The target is a YcgL domain-containing protein: MLVHIFRGPGRVFGFTADAAAANLPAKFSPWVPFKSVELNRDEPTPGVDPAACLDDIEKHGFHITDAHVRITDTVV

The starting binder is an antibody Fv: VH: QVQLVQSGAEVKKPGSSVKVSCKASGYNFSKRTMNWVRQAPGQGLEYLGIIHPEFGQTNYNEKFKGRVTITADKSTSTAYMELSSLRSEDTAVYYCARFGSSKSKGGYGLAVWGQGTMVTVSS VL: DVVMTQSPLSLPVTLGQPASISCRSSQSLLYSDGKNRLYWFQQRPGQSPRRLIYQGSNRVSGVPDRFSGSGSGTDFTLKISRVEAEDVGVYYCMQFSGNLYTFGQGTKLEIK

Predicted complex (target, then binder):
């Protein structure tokens, strides 16, 4: 799935299938376009859990990371 | 067609470093992860780590944490794996590998492999 | 960390006979979408590994139908219904759970 990533305040990132970010929570506005990524549940992706991200998008329309999960960090 | 072409074989002394390159073609390099795997002579496959070239984010097998560095150069579509503080047990063939190309199949794991780079560590 | 354990590590087989390779994971590989993140690879002598089975039981296009994968959760099996000479090599299971791949130790299949 092609996932669009938007930067919110601080280290908050929003993930959505909507390129316009219309469904991202207004609580973290403004959402600034950041990058897009092809996510697959079978492809490990540093900085995001693909299964958790895609589950959230399917259930809620979006996925949000906070200060505890950073797109720039690597966890072993 | 997707291709991964690796740098040539290397002979290194213990305590030194090696940097293996993997040049990718036939797909959008920046949007797909690149993986590194090694195989010591007569031994099994051992996963080293991963990079997403668009973000520059990496994740490493804990066994190699602190000794392995994976980088990507988007302008040349080339990934690199550097292993430092080399030991004789690091003698292996080092492979780059990319996730499968078919989105309709939900992914195929490591579908495309480089030809391998033999690294020999000897005094 | 997820530990993958294969058995047997060496598998001598008579041509035309079946072969069975077991792979066990220290954690469940069954995801919320009902799919197992378990893969089987074949490495022929002198070659790079090639994919055989994805998501526990699905054959990759071009893989002969004598190869089949089964199992769920923590226990998986690769079967070859009738071993052929070209099946000689090392077979690996590989998992994805979390953010890294992990290989089993490998099973060397030989013709006896």
């Amino acid at each position: 799935m092609l996932v669009h990533i938007f930067r919110g305040p601080g280290r908050v990132f929003g993930f959505t299938a909507d390129a316009a970010a219309a469904n991202l929570p207004a609580k973290f506005s403004p959402w600034v376009p950041f990058k897009s990524v092809e996510l697959n549940r079978d492809e490990p992706t540093p900085g995001v859990d693909p299964a958790a991200c895609l589950d959230d998008i399917e259930k809620h329309g979006f996925h949000i990371t906070d200060a505890h999960v950073r797109i720039t960090d690597t966890v072993v | 067609q997707v291709q991964l072409v690796q740098s040539g074989a290397e002979v290194k002394k213990p305590g030194s470093s090696v940097k293996v390159s993997c040049k990718a073609s036939g797909y959008n390099f920046s949007k797909r992860t690149m993986n590194w795997v090694r195989q010591a002579p007569g031994q099994g496959l051992e996963y080293l780590g991963i990079i997403h070239p668009e973000f520059g984010q990496t994740n490493y097998n804990e066994k190699f944490k602190g000794r392995v560095t994976i980088t990507a150069d988007k302008s040349t579509s080339t990934a690199y794996m550097e292993l430092s503080s080399l030991r004789s047990e690091d003698t292996a063939v080092y492979y780059c590998a990319r996730f499968g190309s078919s989105k309709s199949k939900g992914g195929y794991g490591l579908a495309v492999w480089g030809q391998g780079t033999m690294v020999t560590v000897s005094s | 960390d997820v530990v993958m354990t294969q058995s047997p590590l060496s598998l001598p087989v008579t041509l035309g006979q079946p072969a069975s390779i077991s792979c066990r994971s220290s954690q469940s590989l069954l995801y919320s979408d009902g799919k197992n993140r378990l893969y089987w690879f074949q490495q022929r002598p002198g070659q790079s590994p090639r994919r055989l089975i994805y998501q526990g039981s699905n054959r990759v296009s071009g893989v002969p139908d004598r190869f089949s994968g089964s199992g769920s959760g923590t226990d998986f099996t690769l079967k070859i219904s009738r071993v052929e000479a070209e099946d000689v090599g090392v077979y690996y299971c590989m998992q994805f759970s979390g953010n890294l791949y992990t290989f089993g130790q490998g099973t060397k299949l030989e013709i006896k």

The site centres on target residues F34 to V48, a strand followed by a loop that carries acidic D42 and E43 and prolines P44 and P46. Target I5, A51, R70 and I71 also contribute. Numbering is sequential along each chain. All structures and outcomes here are predicted by a model, and none has been measured.

The first mutant combines heavy-chain F99→L with light-chain Y31→I/Y101→K. The original phenylalanine lies against target N40, D42 and E43, while light-chain Y31 touches target A51, and light-chain Y101 meets target P44 and hydrogen-bonds to the D42 backbone. The mutant is predicted to associate far less readily than the starting design, which is retained. Its placement is too uncertain to assign contacts. Losing aromatic surface is a plausible cause, but no single substitution can be blamed.

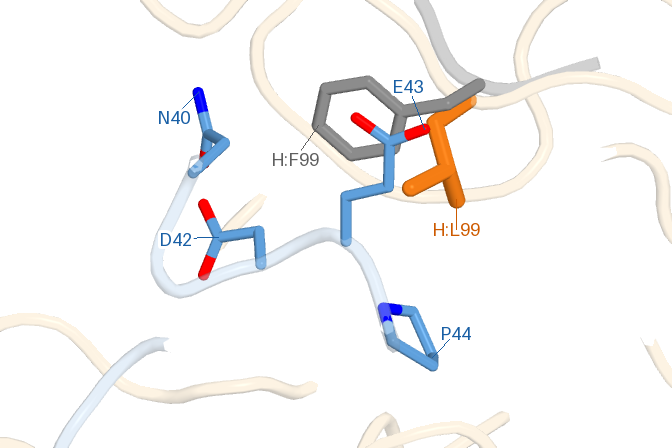
Heavy-chain F99→L laid onto the starting pose, with the old side chain gray, the new one orange and target N40, D42, E43 and P44 blue. Throughout, dashed lines are the polar contacts of just the one model drawn; only those that persist from model to model count as bonds in the text.

Heavy-chain F55→L replaces a CDR-H2 ring that touches target I5, F34, K35, V37 and I71. This mutant is a far better predicted binder and becomes the best design so far. Leucine keeps only target V37, but heavy-chain K31 gains a hydrogen bond to target S36, and heavy-chain Q57 reaches target G47. A smaller hydrophobic side chain may let neighbouring residues settle closer.

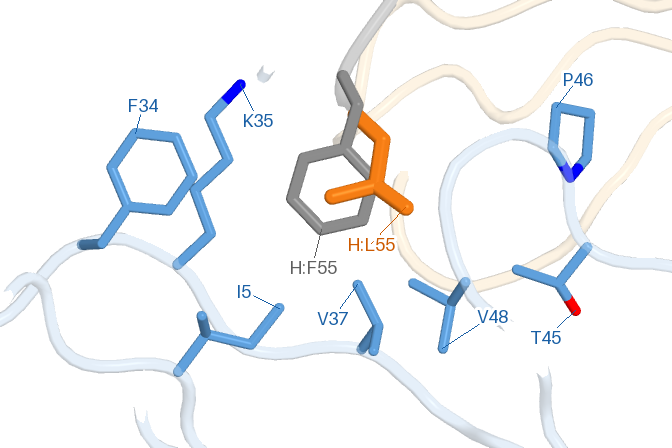
Heavy-chain F55→L beside target I5, F34, K35 and V37.

Heavy-chain H52→L changes a residue resting on target V37. If tested, it is expected to come out about level with the best design so far, and it is set aside. Leucine touches target V37 and P46, while heavy-chain K74 approaches the like-charged target K35. Repulsion could offset the added contact.

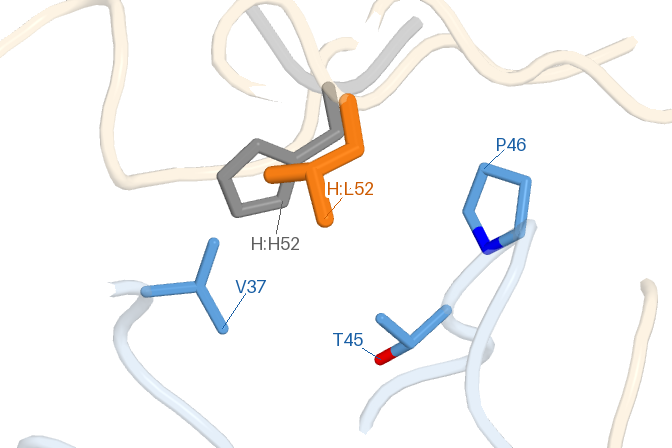
Heavy-chain H52→L beside target V37, T45 and P46.

Heavy-chain H52→F puts a larger ring at the same contact with target V37. In predicted binding it is neither a clear gain nor a loss, so histidine stays. Phenylalanine spans target V37, T45 and P46, but heavy-chain K31, R32 and L55 lose contacts along the target strand. One set of interactions seems to be traded for another.

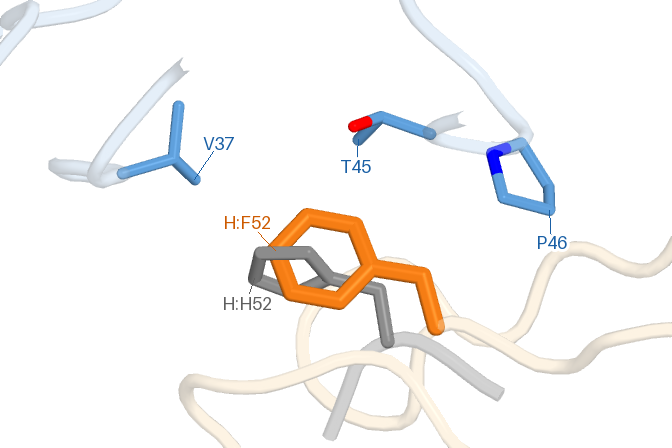
Heavy-chain H52→F beside target V37, T45 and P46.

The next mutant joins heavy-chain I50→S to light-chain D33→E/N99→I. The original isoleucine rests on target P44 and P46, while the aspartate only grazes target R41, and the asparagine target P44 and I71. Association is predicted to be far less favourable, and the mutant is dropped. Serine scarcely reaches target P46, neither new light-chain residue holds a contact, and the binder shifts, parting heavy-chain T33 from target E43. Lost hydrophobic cover over the prolines may contribute, though that change is not isolated.

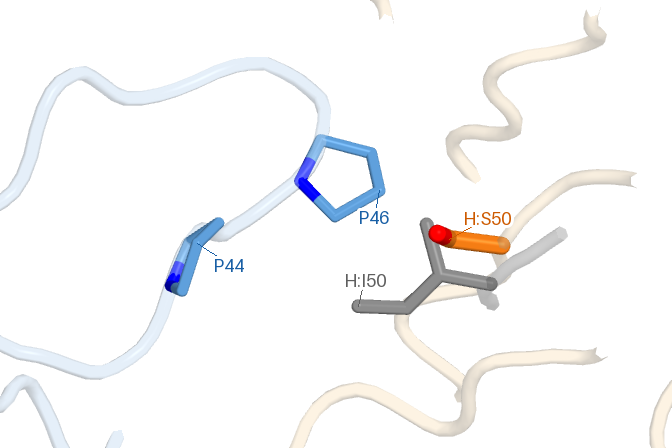
Heavy-chain I50→S beside target P44 and P46.

Heavy-chain K31→I/H52→L/F99→Y alters the lysine bonded to target S36, the histidine on target V37 and the ring against target N40, D42 and E43. The result is a better predicted binder, and all three substitutions are carried forward. Isoleucine lies against target V37 and E38, pairing backbone to backbone with the latter. Leucine still touches target V37, and tyrosine keeps the ring contacts while hydrogen-bonding to target D42. Since the leucine alone makes little difference, the other substitutions or the combination probably account for the gain.

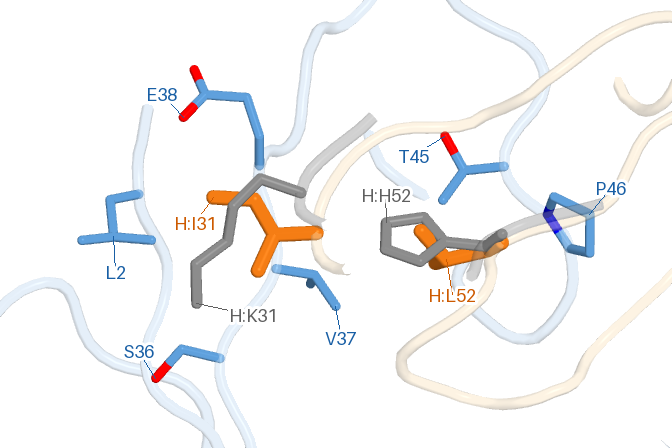
Heavy-chain K31→I/H52→L beside target S36, V37, E38 and P46.

Light-chain F96→Y adds a hydroxyl to a CDR-L3 ring touching target D42, E43 and P44. In a test it is expected to finish about level with the best design so far, and it is not kept. Tyrosine touches the same residues, its hydroxyl apparently finding no partner.

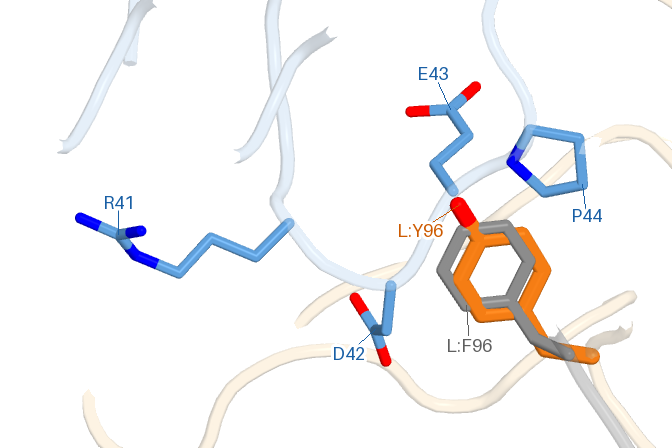
Light-chain F96→Y beside target R41 to P44.

Heavy-chain Y99→W enlarges the CDR-H3 ring that contacts target N40, D42 and E43. Predicted binding is essentially unchanged, so tyrosine remains. Tryptophan covers target D42, E43 and P44 without the tyrosine's hydrogen bond, and light-chain Y39 also loses its bond to target D42. A salt bridge between heavy-chain R32 and target E43 may help compensate.

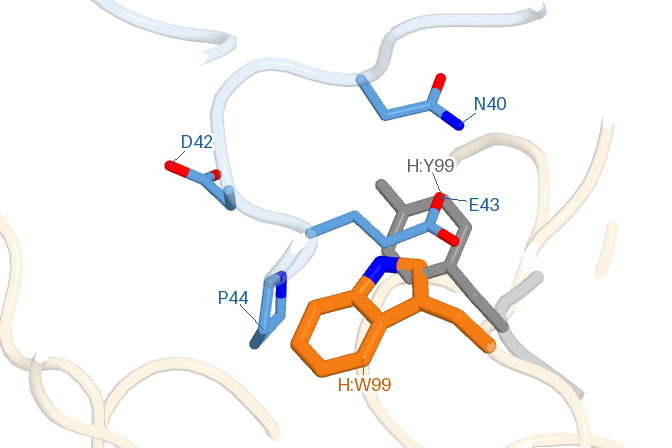
Heavy-chain Y99→W beside target N40, D42, E43 and P44.

Heavy-chain Q57→K places a charge where glutamine meets target P46 and G47. The mutant is predicted to associate about as readily as the best design so far, which stands. Lysine makes the same contacts, suggesting that the side chain's aliphatic stem matters more than its tip.

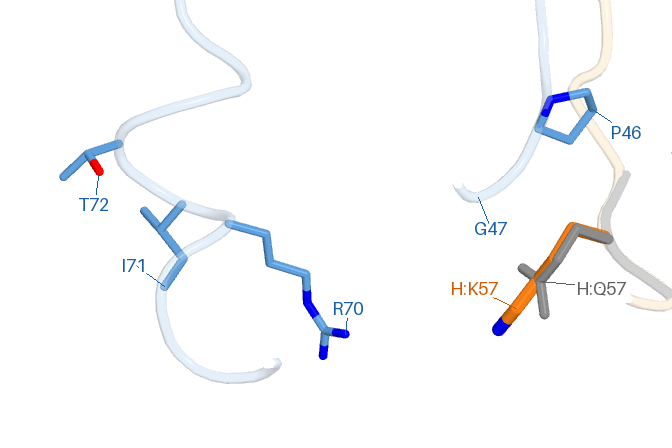
Heavy-chain Q57→K beside target P46, G47 and R70.

In heavy-chain I51→L/L55→V/N59→F, the original isoleucine brushes target P46, the leucine touches target K35 and V37, and the asparagine rests on target P46. The mutant is a far worse predicted binder and is discarded. The new leucine still only brushes target P46, valine loses target V37, and phenylalanine contacts target V75 instead of P46. Heavy-chain E54 also loses its backbone hydrogen bond to target K35. Valine may be too short or phenylalanine too bulky, but their effects cannot be separated.

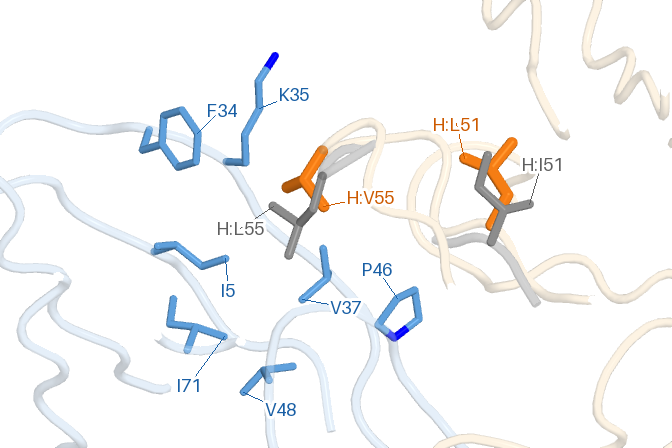
Heavy-chain I51→L/L55→V beside target I5, K35, V37 and P46.

Light-chain F96→S removes the ring lying against target D42, E43 and P44. If tested, it is expected to come out ahead of the best design so far, and it is carried forward. Serine still touches target P44 and hydrogen-bonds to the target D42 backbone, while light-chain Q55 gains a bond to the same aspartate. A short side chain probably puts its hydroxyl where tyrosine's cannot go.

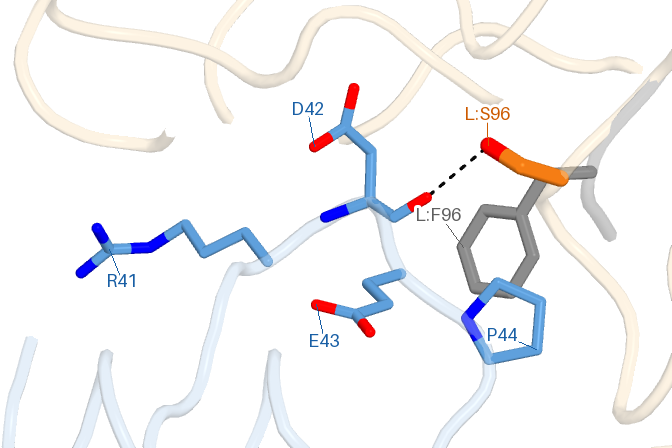
Light-chain F96→S beside target R41 to P44.

Heavy-chain L55→D replaces the leucine now touching target I5, K35 and V37. In predicted binding this is a large step backward, so leucine stays. Aspartate forms a salt bridge with target K35 but loses I5 and V37, and neighbouring heavy-chain residues lose contacts too. The ion pair probably cannot repay the cost of putting a charge against a hydrophobic patch.

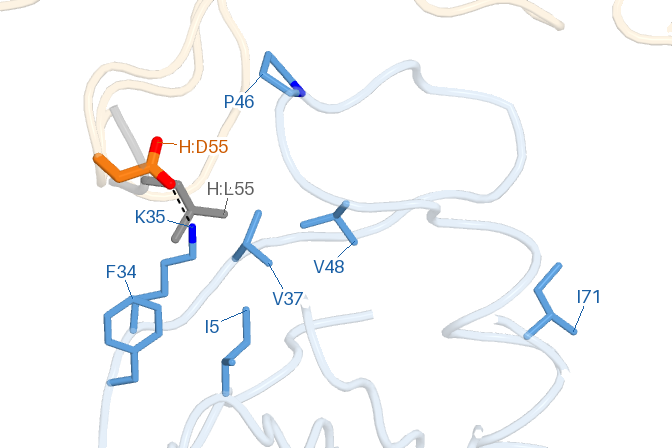
Heavy-chain L55→D beside target I5, K35 and V37.

Heavy-chain G107→L adds a side chain at a CDR-H3 position with no lasting target contact. The mutant is predicted to associate about as readily as the best design so far and is not adopted. Leucine likewise fails to engage the target, which probably explains the indifference.

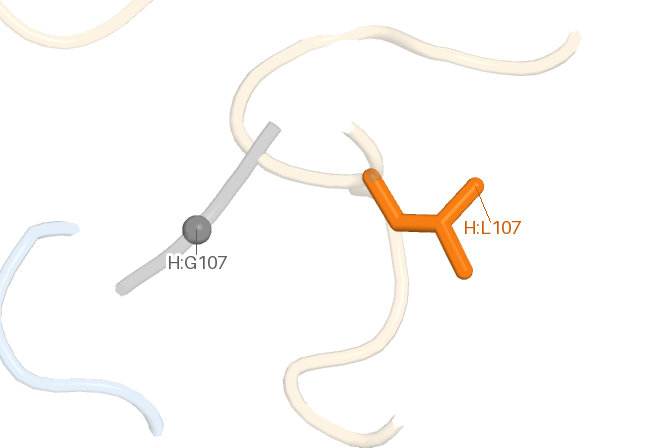
Heavy-chain G107→L, with the earlier binder laid onto the new pose and no target residue near enough to draw.

Heavy-chain E54→L/L55→F/Y99→F changes the glutamate on target K35 and V37, the leucine on target I5, K35 and V37, and the tyrosine bonded to target D42. This mutant is a far worse predicted binder and is dropped. The new leucine touches target K35 without the backbone hydrogen bond, heavy-chain F55 exchanges target V37 for F34 and I71, and heavy-chain F99 lacks the bonding hydroxyl. The earlier single substitution at heavy-chain position 55 implicates that ring, though the other changes may add to the loss.

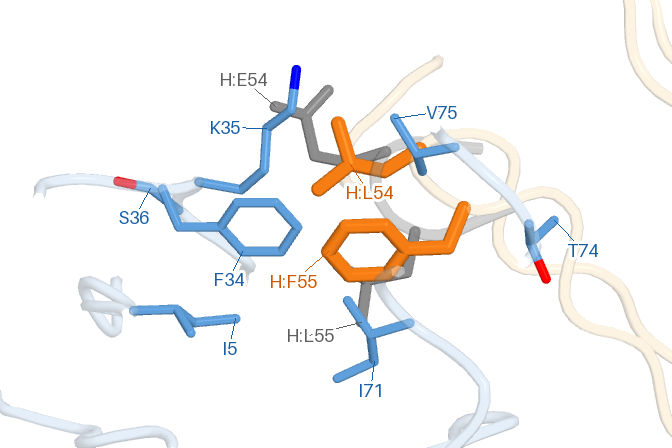
Heavy-chain E54→L/L55→F beside target I5, F34, K35 and I71.

Heavy-chain G106→N alters another glycine without a stable target contact. It is expected to test about level with the best design so far, so glycine is retained. Asparagine finds no steady partner either. Heavy-chain S102 gains a backbone hydrogen bond to target N40 as light-chain Q55 loses its bond to target D42, and these changes may cancel.

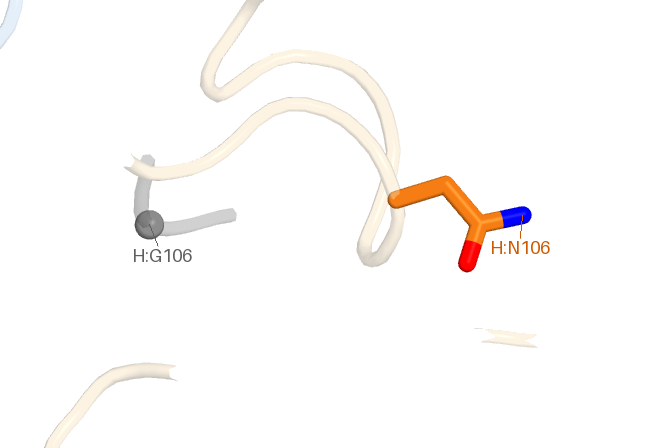
Heavy-chain G106→N, with the earlier binder laid onto the new pose and no target residue near enough to draw.

The best design overall carries heavy-chain K31→I/H52→L/F55→L/F99→Y and light-chain F96→S. Its interface is modelled with confidence, and it is predicted to bind far better than the starting design.

Its sequence is: VH: QVQLVQSGAEVKKPGSSVKVSCKASGYNFSIRTMNWVRQAPGQGLEYLGIILPELGQTNYNEKFKGRVTITADKSTSTAYMELSSLRSEDTAVYYCARYGSSKSKGGYGLAVWGQGTMVTVSS VL: DVVMTQSPLSLPVTLGQPASISCRSSQSLLYSDGKNRLYWFQQRPGQSPRRLIYQGSNRVSGVPDRFSGSGSGTDFTLKISRVEAEDVGVYYCMQSSGNLYTFGQGTKLEIK

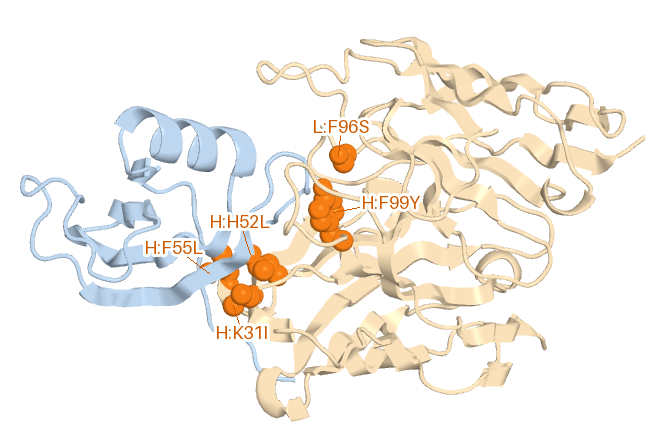
The final complex, with the target pale blue, the binder pale orange and the substituted side chains as orange spheres.

Along the target strand, the predictions favour medium-sized aliphatic side chains. The clearest case is leucine at heavy-chain position 55, against target I5, K35 and V37. Heavy-chain I31 and E54 add backbone hydrogen bonds to that strand, and heavy-chain position 52 accepts histidine, leucine or phenylalanine. Heavy-chain I50, L52, Q57 and N59 surround target P46.

At the acidic loop, the predictions favour well-placed hydrogen-bond donors. These include a small serine at light-chain position 96, light-chain Y39 and Q55 around target D42, and heavy-chain T33 at target E43. Heavy-chain position 99 does about equally well with tyrosine or tryptophan.

The predictions argue against phenylalanine or aspartate at heavy-chain position 55. Less certainly, because the evidence comes from combined substitutions, they also discourage shrinking heavy-chain I50 or stripping the rings from heavy-chain position 99 and light-chain Y31 and Y101 together. The side chains tried at heavy-chain positions 106 and 107, which make no steady contact with the target, offer no predicted benefit.